Client: The target is the toxin RelG, from bacteria, with this sequence: MEKLSYEIIYHHEVKNDIAMIPANIRGRIKMAIETRLMTEPLKYGAPLRGTLKKYWKLRVGDYRIVYEVSEAEVIIYKIAHRREIYEESGLIKRILN
The starting binder is a 63-residue minibinder: DEEEEEEIELHFLDSFKQFVLKSAKTPEMKAFMKRYGMSKDDMIEYLFKNYGGAIMAAVKAAQ

Predicted complex (target, then binder):
């Protein structure tokens, strides 16, 4: 069977997210994106709740990647520690703008 | 625990999103934003600052 592959699109603030993450964790996140989101983003992730169910989360240890899947693209909105990723207005700003 | 805490946060996020969308449609909010030159991001921050605590409290009470 031919391998399906998704193009990864990063919200412009994600580079700032990654810069705040320890280097060893960044490597694990990179691997998770390449091996899980680029191939089977709907298998490895879980949808968010309620009216947010078109958005998905991938768990990488204590970190979360919030994303959306559209045709052949995965749009990554935010990457952060589980205690930080949903707090404040930050995620809402990214998904509504 | 960790999963329970995350579920509360996700419920808050969903509730807050709905509140933002509903508020943005009102003539009152549109006039307020125009009067003070507020961007969409400014409005979302304003709503979070002024109503976020109450929304989280309601989410926790429903659990």
């Amino acid at each position: 069977m031919e391998k399906l592959s998704y193009e990864i699109i990063y919200h412009h603030e994600v580079k700032n997210d990654i810069a705040m993450i320890p280097a060893n964790i960044r490597g694990r996140i990179k691997m998770a994106i390449e091996t899980r989101l680029m191939t089977e983003p709907l298998k490895y992730g879980a949808p968010l709740r309620g009216t947010l169910k078109k958005y998905w989360k991938l768990r990488v240890g204590d970190y979360r990647i919030v994303y959306e899947v559209s045709e052949a693209e995965v749009i990554i909105y935010k990457i952060a520690h589980r205690r930080e990723i949903y707090e404040e207005s930050g995620l809402i700003k990214r998904i509504l703008n | 625990d960790e999963e329970e805490e995350e579920e509360i946060e996700l419920h808050f996020l969903d509730s807050f999103k709905q509140f933002v969308l509903k508020s943005a449609k009102t003539p009152e909010m549109k006039a307020f934003m125009k009067r003070y030159g507020m961007s969409k991001d400014d409005m979302i921050e304003y709503l979070f600052k002024n109503y976020g605590g109450a929304i989280m409290a309601a989410v926790k009470a429903a659990q």
Every structure and outcome discussed here comes from computer prediction, and none has been tested in the laboratory.

Client: Quick sanity check on D41N, in the binder's third helix: gain, loss, or wash?

Consultant: Loss, and a large one by prediction, so the working design stays as it is. D41 rests against the target's K93 and hydrogen-bonds to its N97. With N41, the model no longer settles on a trustworthy placement of the binder. Asparagine gives up the negative charge beside K93, which may hurt, but that seems a small cause for so large a drop. The contacts leave it largely unexplained.

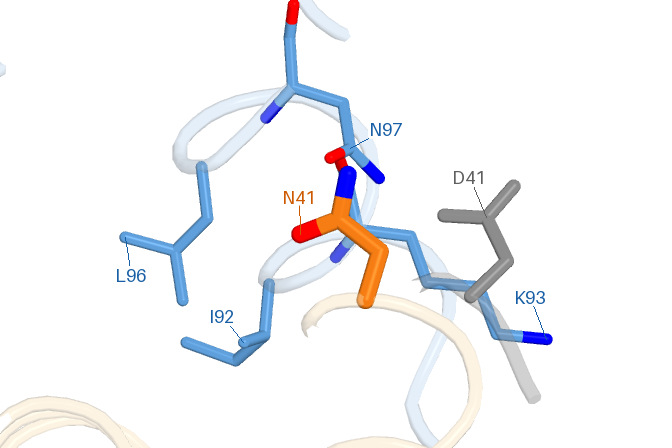
D41N beside target residues I92, K93, L96 and N97, with the old side chain gray, the new one orange and the target blue, laid onto the earlier design's pose. Here and below, any dashes link polar atoms that lie close in one sampled model; the discussion ignores those that don't recur across predictions.

Client: I'm deciding whether to order the D14E/K40L variant. Does it bind the target better or worse than the working design?

Consultant: Much worse, according to the predictions; the working design is kept. D14, in the first helix, sits against the target's G50 and hydrogen-bonds to T51, both side chain and backbone. K40, in the third, touches N97 and hydrogen-bonds to the backbone of L96. The variant has no dependable modelled pose. Leucine cannot replace lysine's hydrogen bond, and glutamate is longer than aspartate, but the pair was changed together, so the blame can't be divided.

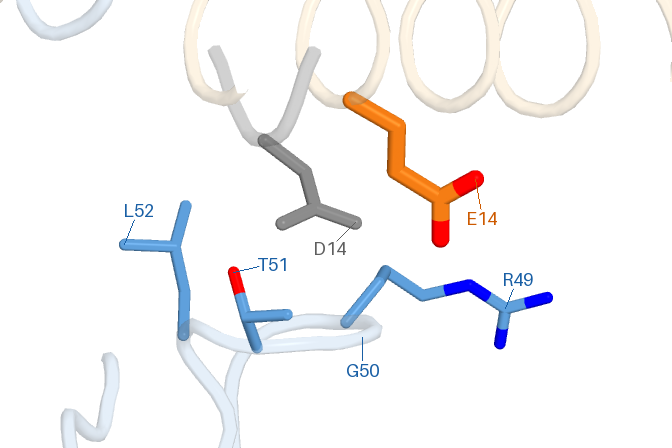
D14E beside target residues R49, G50, T51 and L52, laid onto the earlier design's pose.

Client: Would you kindly tell me whether the E7Q variant is a gain or a loss for binding, in your view?

Consultant: Seemingly a loss, and a heavy one in the predictions, so E7 stays. This first-helix glutamate lies against the target's R49 and forms a salt bridge with it. Glutamine is nearly the same size but carries no charge, so that salt bridge cannot form. The predicted pose becomes unreliable too, and the missing charge is the likeliest reason.

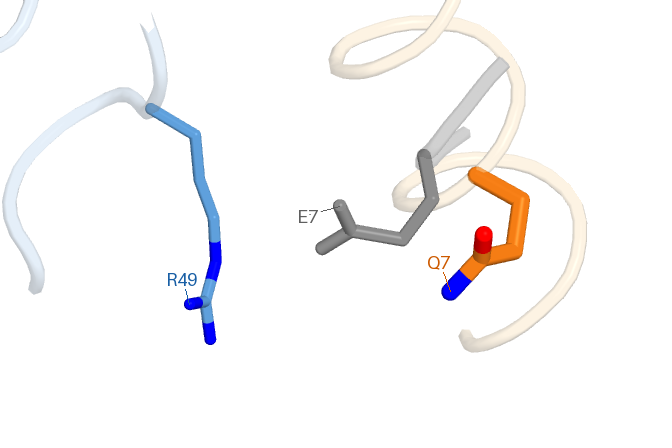
E7Q beside target residue R49.

Client: What's the binding outcome of E9M, one helix turn or less from there?

Consultant: A large improvement, as predicted, and M9 is carried forward into the working design. E9 rests against the target's Y86, and M9 occupies the same place. The difference is probably in character: a nonpolar side chain should suit an aromatic ring better than a charged one that has no charged partner there. The binder's K17 also picks up a hydrogen bond to the side chain of T51.

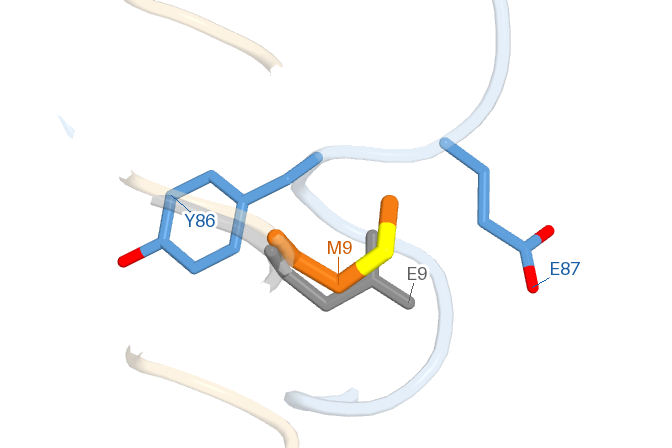
E9M beside target residues Y86 and E87.

Client: Quick sanity check on M9A, which trims that new side chain: gain, loss, or wash?

Consultant: Wash, on the predictions, so methionine is kept. A9 still touches the target's Y86, despite being much smaller. Since methionine and alanine come out alike, the benefit of replacing E9 probably has more to do with removing its charge than with filling space.

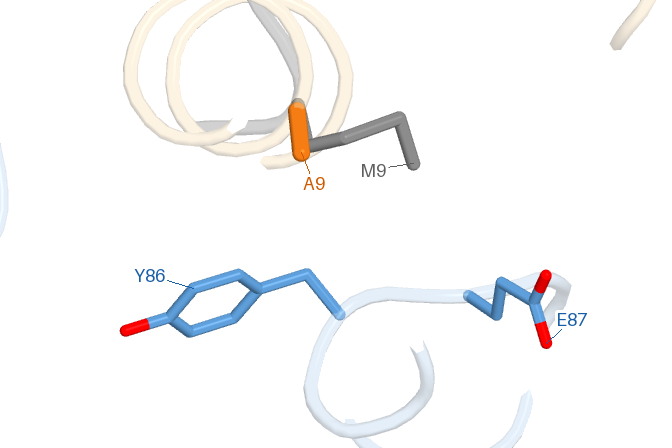
M9A beside target residues Y86 and E87.

Client: I'm deciding whether to order the M9A/D41N variant. Does it bind the target better or worse than the working design?

Consultant: Neither; the two are predicted to be about the same, and the working design doesn't change. A9 keeps its place against Y86. N41 stays beside the target's K93 and still hydrogen-bonds to N97. The binder's E6 gains a salt bridge with R59, with no visible benefit overall. With M9 or A9 in place of E9, the model tolerates N41, which it did not in the starting design.

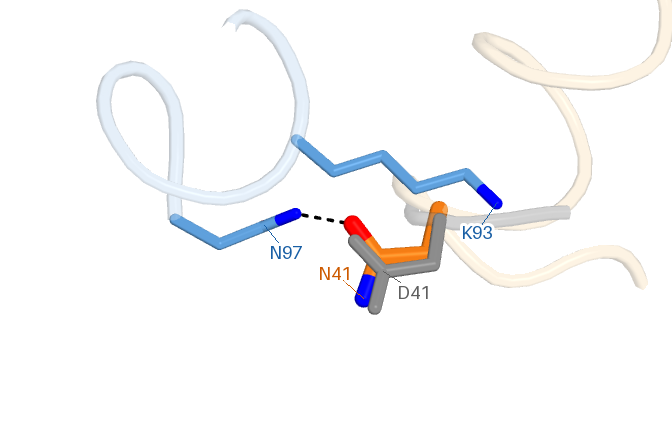
D41N beside target residues K93 and N97.

Client: Would you kindly tell me whether the D41N/F48R variant is a gain or a loss for binding?

Consultant: Seemingly a loss, of plain size in the predictions, so neither change is kept. N41 holds the contacts D41 had with K93 and N97. F48, later in the third helix, lies against the target's E88 and S89, and R48 stays near both. The contact pattern therefore doesn't account for the drop. Arginine does replace an aromatic, nonpolar side chain with a charged one, and that loss of character may matter more than any attraction to E88.

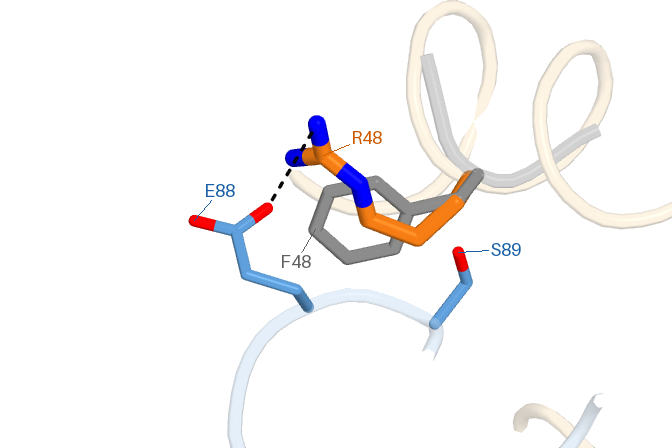
F48R beside target residues E88 and S89.

Client: What's the binding outcome of E7M?

Consultant: A reduction, by prediction, and E7 remains in the working design. E7 forms a salt bridge with the target's R49; M7 finds no lasting contact with the target at all. As with glutamine, the negative charge is gone, and a nonpolar side chain offers arginine little in exchange. That is an inference, but it fits both replacements at this position.

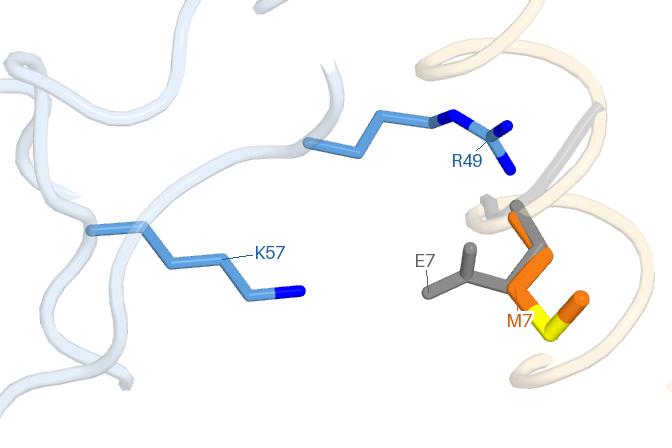
E7M beside target residues R49 and K57.

Client: Quick sanity check on E2T/L13W, both in the first helix: gain, loss, or wash?

Consultant: Loss, and a large predicted one; the working design stands. E2 forms a salt bridge with the target's R82, though it also lies near D62, which carries the same charge. L13 sits among the nonpolar L52, L91 and I92. The variant has no pose worth trusting. Threonine cannot make the salt bridge, and tryptophan may be too bulky for leucine's place, but the trial doesn't separate the two.

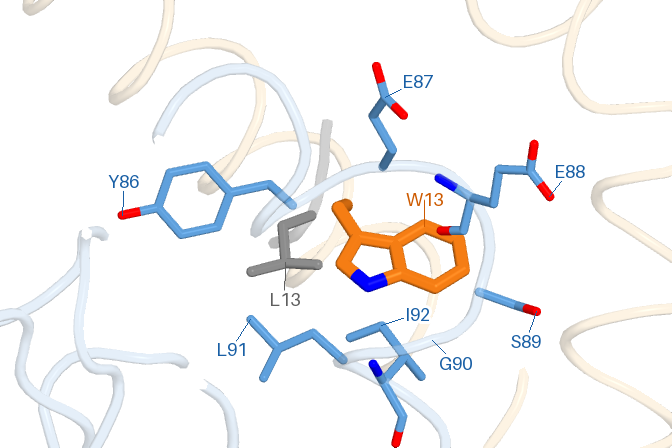
L13W beside target residues Y86 through I92, laid onto the earlier design's pose.

Client: I'm deciding whether to order the Q18D/E45L variant. Does it bind the target better or worse than the working design?

Consultant: Much worse, the predictions say, so both changes are dropped. Q18 rests on the target's T51, but D18 has no stable contact. E45 forms a salt bridge with K93, while L45 only grazes K93 and S89. Elsewhere, the binder's E5 gains a salt bridge with R82, and D14 loses touch with L52. Losing the charge that pairs with K93 is a plausible contributor, but Q18D could be just as much to blame.

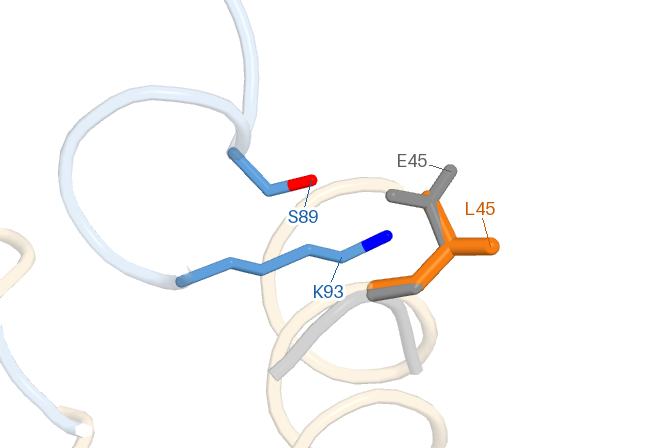
E45L beside target residues S89 and K93.

Client: Would you kindly tell me whether the E3W/I44Y variant is a gain or a loss for binding?

Consultant: Seemingly a loss, again a predicted one, and the working design is unchanged. E3 has only a marginal contact with the target's R59, and W3 has none that lasts. Y44 looks good locally: it keeps I44's contacts with I92, K93 and L96, and adds a hydrogen bond to N97. Meanwhile E6 loses its salt bridge with K57, L10 leaves L48 and D14 leaves L52. Those losses may outweigh the local gain, whichever change causes them.

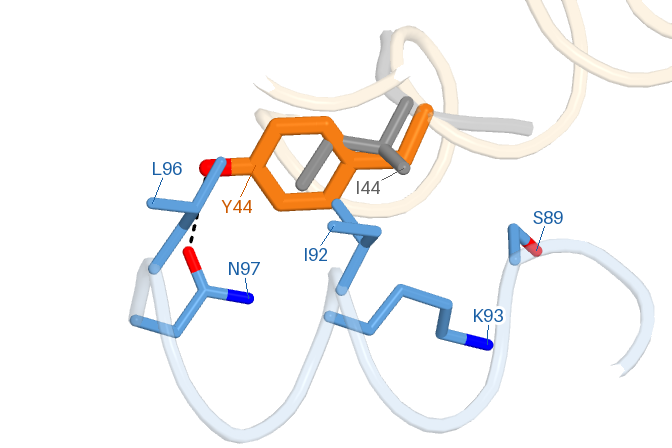
I44Y beside target residues S89, I92, K93, L96 and N97.

Client: What's the binding outcome of D41N by itself, now that M9 is in place?

Consultant: No meaningful shift is predicted, so D41 stays for now. N41 sits against the target's K93 and hydrogen-bonds to N97, just as D41 does. The same change looked very damaging in the starting design, so its effect evidently depends on the rest of the binder. It also makes F48R the likelier culprit in the earlier D41N/F48R trial.

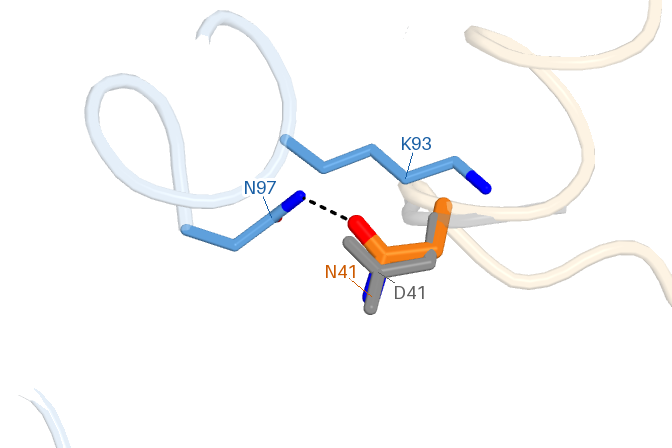
D41N in the working design, beside target residues K93 and N97.

Client: Quick sanity check on D14E/Y51F: gain, loss, or wash?

Consultant: Loss, in the predictions, and neither change is adopted. E14 keeps D14's contacts with the target's G50 and L52 and its hydrogen bonds to T51, and even adds a salt bridge with R49. The binder's residue 51 has no steady target contact as either tyrosine or phenylalanine. What disappears is K17's hydrogen bonding to T51, though K17 gains contact with I95. The longer acid may disturb its neighbour, but the paired change leaves that open.

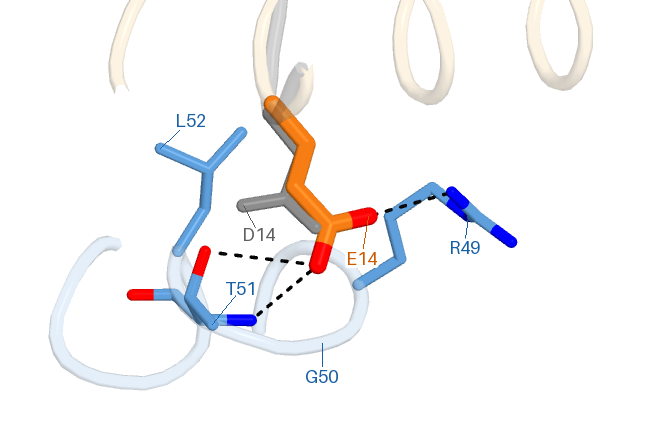
D14E beside target residues R49, G50, T51 and L52.

Client: I'm deciding whether to order the E6R/D41E variant. Does it bind the target better or worse than the working design?

Consultant: Much worse, as modelled, so the working design is retained. E6 forms salt bridges with the target's K57 and R64 and hydrogen-bonds to Y86. D41 has its usual contacts with K93 and N97. No credible pose survives the two changes. Arginine would put a positive charge among positive charges, a likely source of repulsion, although the contribution of D41E isn't isolated.

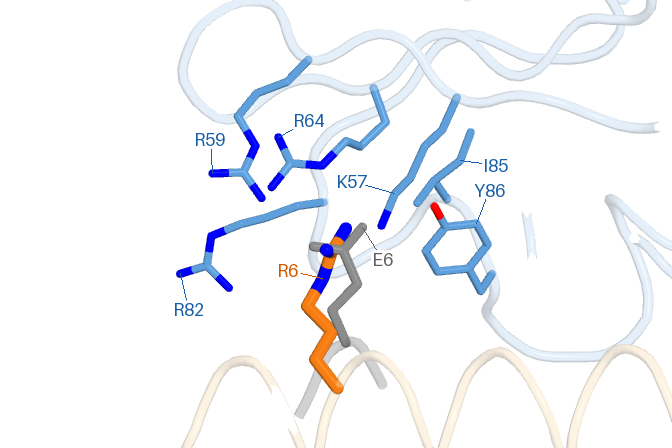
E6R beside target residues K57, R59, R64, R82, I85 and Y86, laid onto the earlier design's pose.

Client: Would you kindly tell me whether the L10M/F48N variant is a gain or a loss for binding?

Consultant: Seemingly a loss, by prediction; L10 and F48 both stay. M10 touches the same target residues as L10: L48, R49 and Y86. N48 likewise remains against E88 and S89. The contacts don't explain the result. Asparagine does lack phenylalanine's nonpolar, aromatic surface, which would be consistent with the F48R result, but L10M may share the blame.

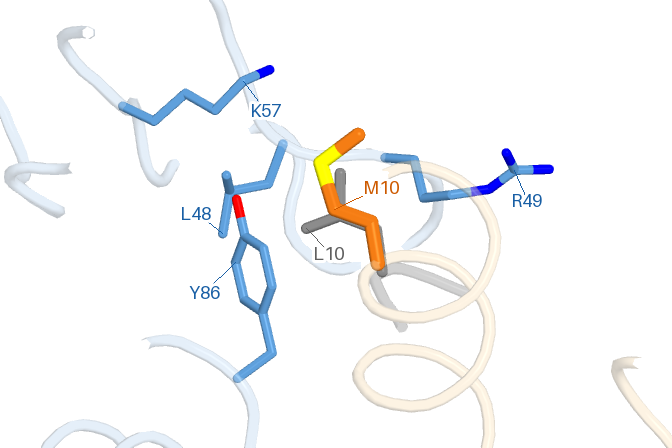
L10M beside target residues L48, R49, K57 and Y86.

Client: What's the binding outcome of Q18L/V20L?

Consultant: A reduction, the predictions suggest, so the working design holds. L18 still rests on the target's T51. L20 makes only faint contact with I92 and L96, where V20 sits firmly against L96. Nearby, L21 also loses L96, D14 loses L52, and K17 loses its hydrogen bond to T51's side chain. The larger leucine may fit poorly at position 20, but Q18L came with it.

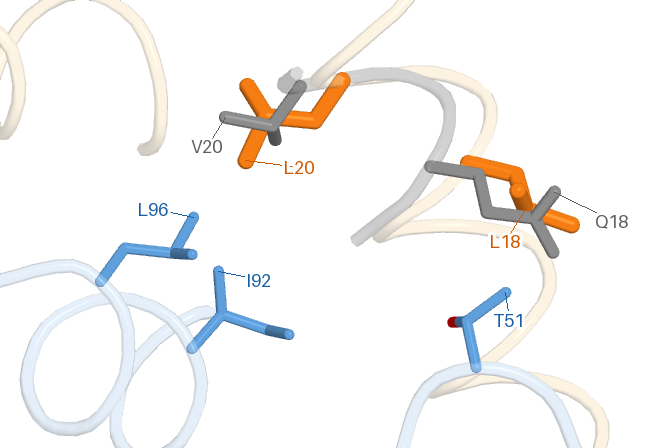
Q18L and V20L beside target residues T51, I92 and L96.

Client: Quick sanity check on E6Q, the uncharged version of that glutamate: gain, loss, or wash?

Consultant: Loss, and a large one in the predictions, so E6 stays. Glutamine is close to glutamate in size and can still hydrogen-bond, but it cannot form salt bridges with the target's K57 and R64. The modelled pose falls apart. Here the change stands alone, so the missing negative charge is the probable reason.

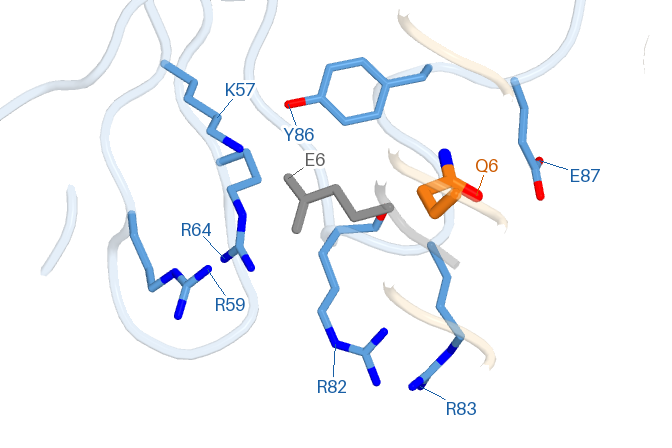
E6Q beside target residues K57, R59, R64, R82, R83, Y86 and E87.

Client: I'm deciding whether to order the K17A/D41N variant. Does it bind the target better or worse than the working design?

Consultant: Better; binding is predicted to improve plainly, and both changes are carried forward. K17 hydrogen-bonds to the target's T51 and touches L52 and I92, whereas A17 keeps only L52. N41 holds its hydrogen bond to N97 and its place by K93. E2 adds a salt bridge with R83, L13 reaches Y86 and D14 reaches R49, but E6 loses K57, E7 loses R49 and L10 loses L48. That mixed exchange doesn't explain the gain. D41N alone was neutral, so K17A probably matters, perhaps because a small nonpolar residue suits L52, though it was never tried alone.

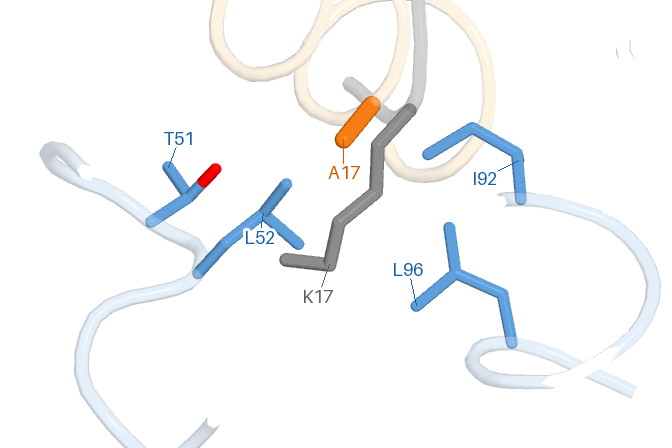
K17A beside target residues T51, L52, I92 and L96.

Client: Which design is the overall best, then?

Consultant: This last one, which carries E9M, K17A and D41N and is predicted to bind far better than the start: DEEEEEEIMLHFLDSFAQFVLKSAKTPEMKAFMKRYGMSKNDMIEYLFKNYGGAIMAAVKAAQ

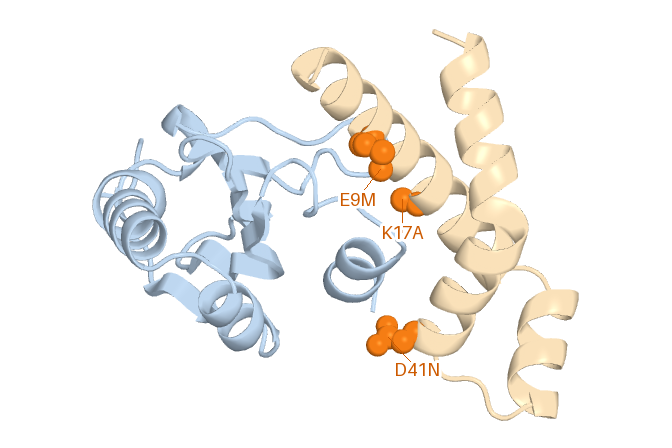
The whole final complex, with the target pale blue, the binder pale orange and the side chains that differ from the start shown as orange spheres.

Client: What does this target want from a binder?

Consultant: The predictions favor a first helix with acids on one part and nonpolar residues on another. E6 is the clearest case: it needs its negative charge to meet R64 and, in some models, K57. Keep an acid at position 7 too, although its salt bridge with R49 is absent from the final model, so its role is less certain. E2 pairs with R82 and R83, and D14 hydrogen-bonds to T51; changes there did poorly, but only in combinations.

Between those charges, the target's L52, Y86, L91, I92 and L96 call for nonpolar side chains, supplied by L10, L13, F16, V20 and L21. Position 9 favors methionine or alanine over glutamate, and position 17 seems to accept alanine despite the lost hydrogen bonds.

On the third helix, I44 covers I92 and K93, E45 pairs with K93, and F48 is best left aromatic beside E88 and S89. Position 41 takes aspartate or asparagine once position 9 is nonpolar.

Avoid removing the acids that face arginines and lysines, placing a positive charge at position 6, or leaving an unpaired charge against Y86. Be wary of enlarging snug nonpolar residues such as L13 and V20. And don't judge a change by its new contacts alone: several variants kept or gained contacts and were still predicted to bind worse.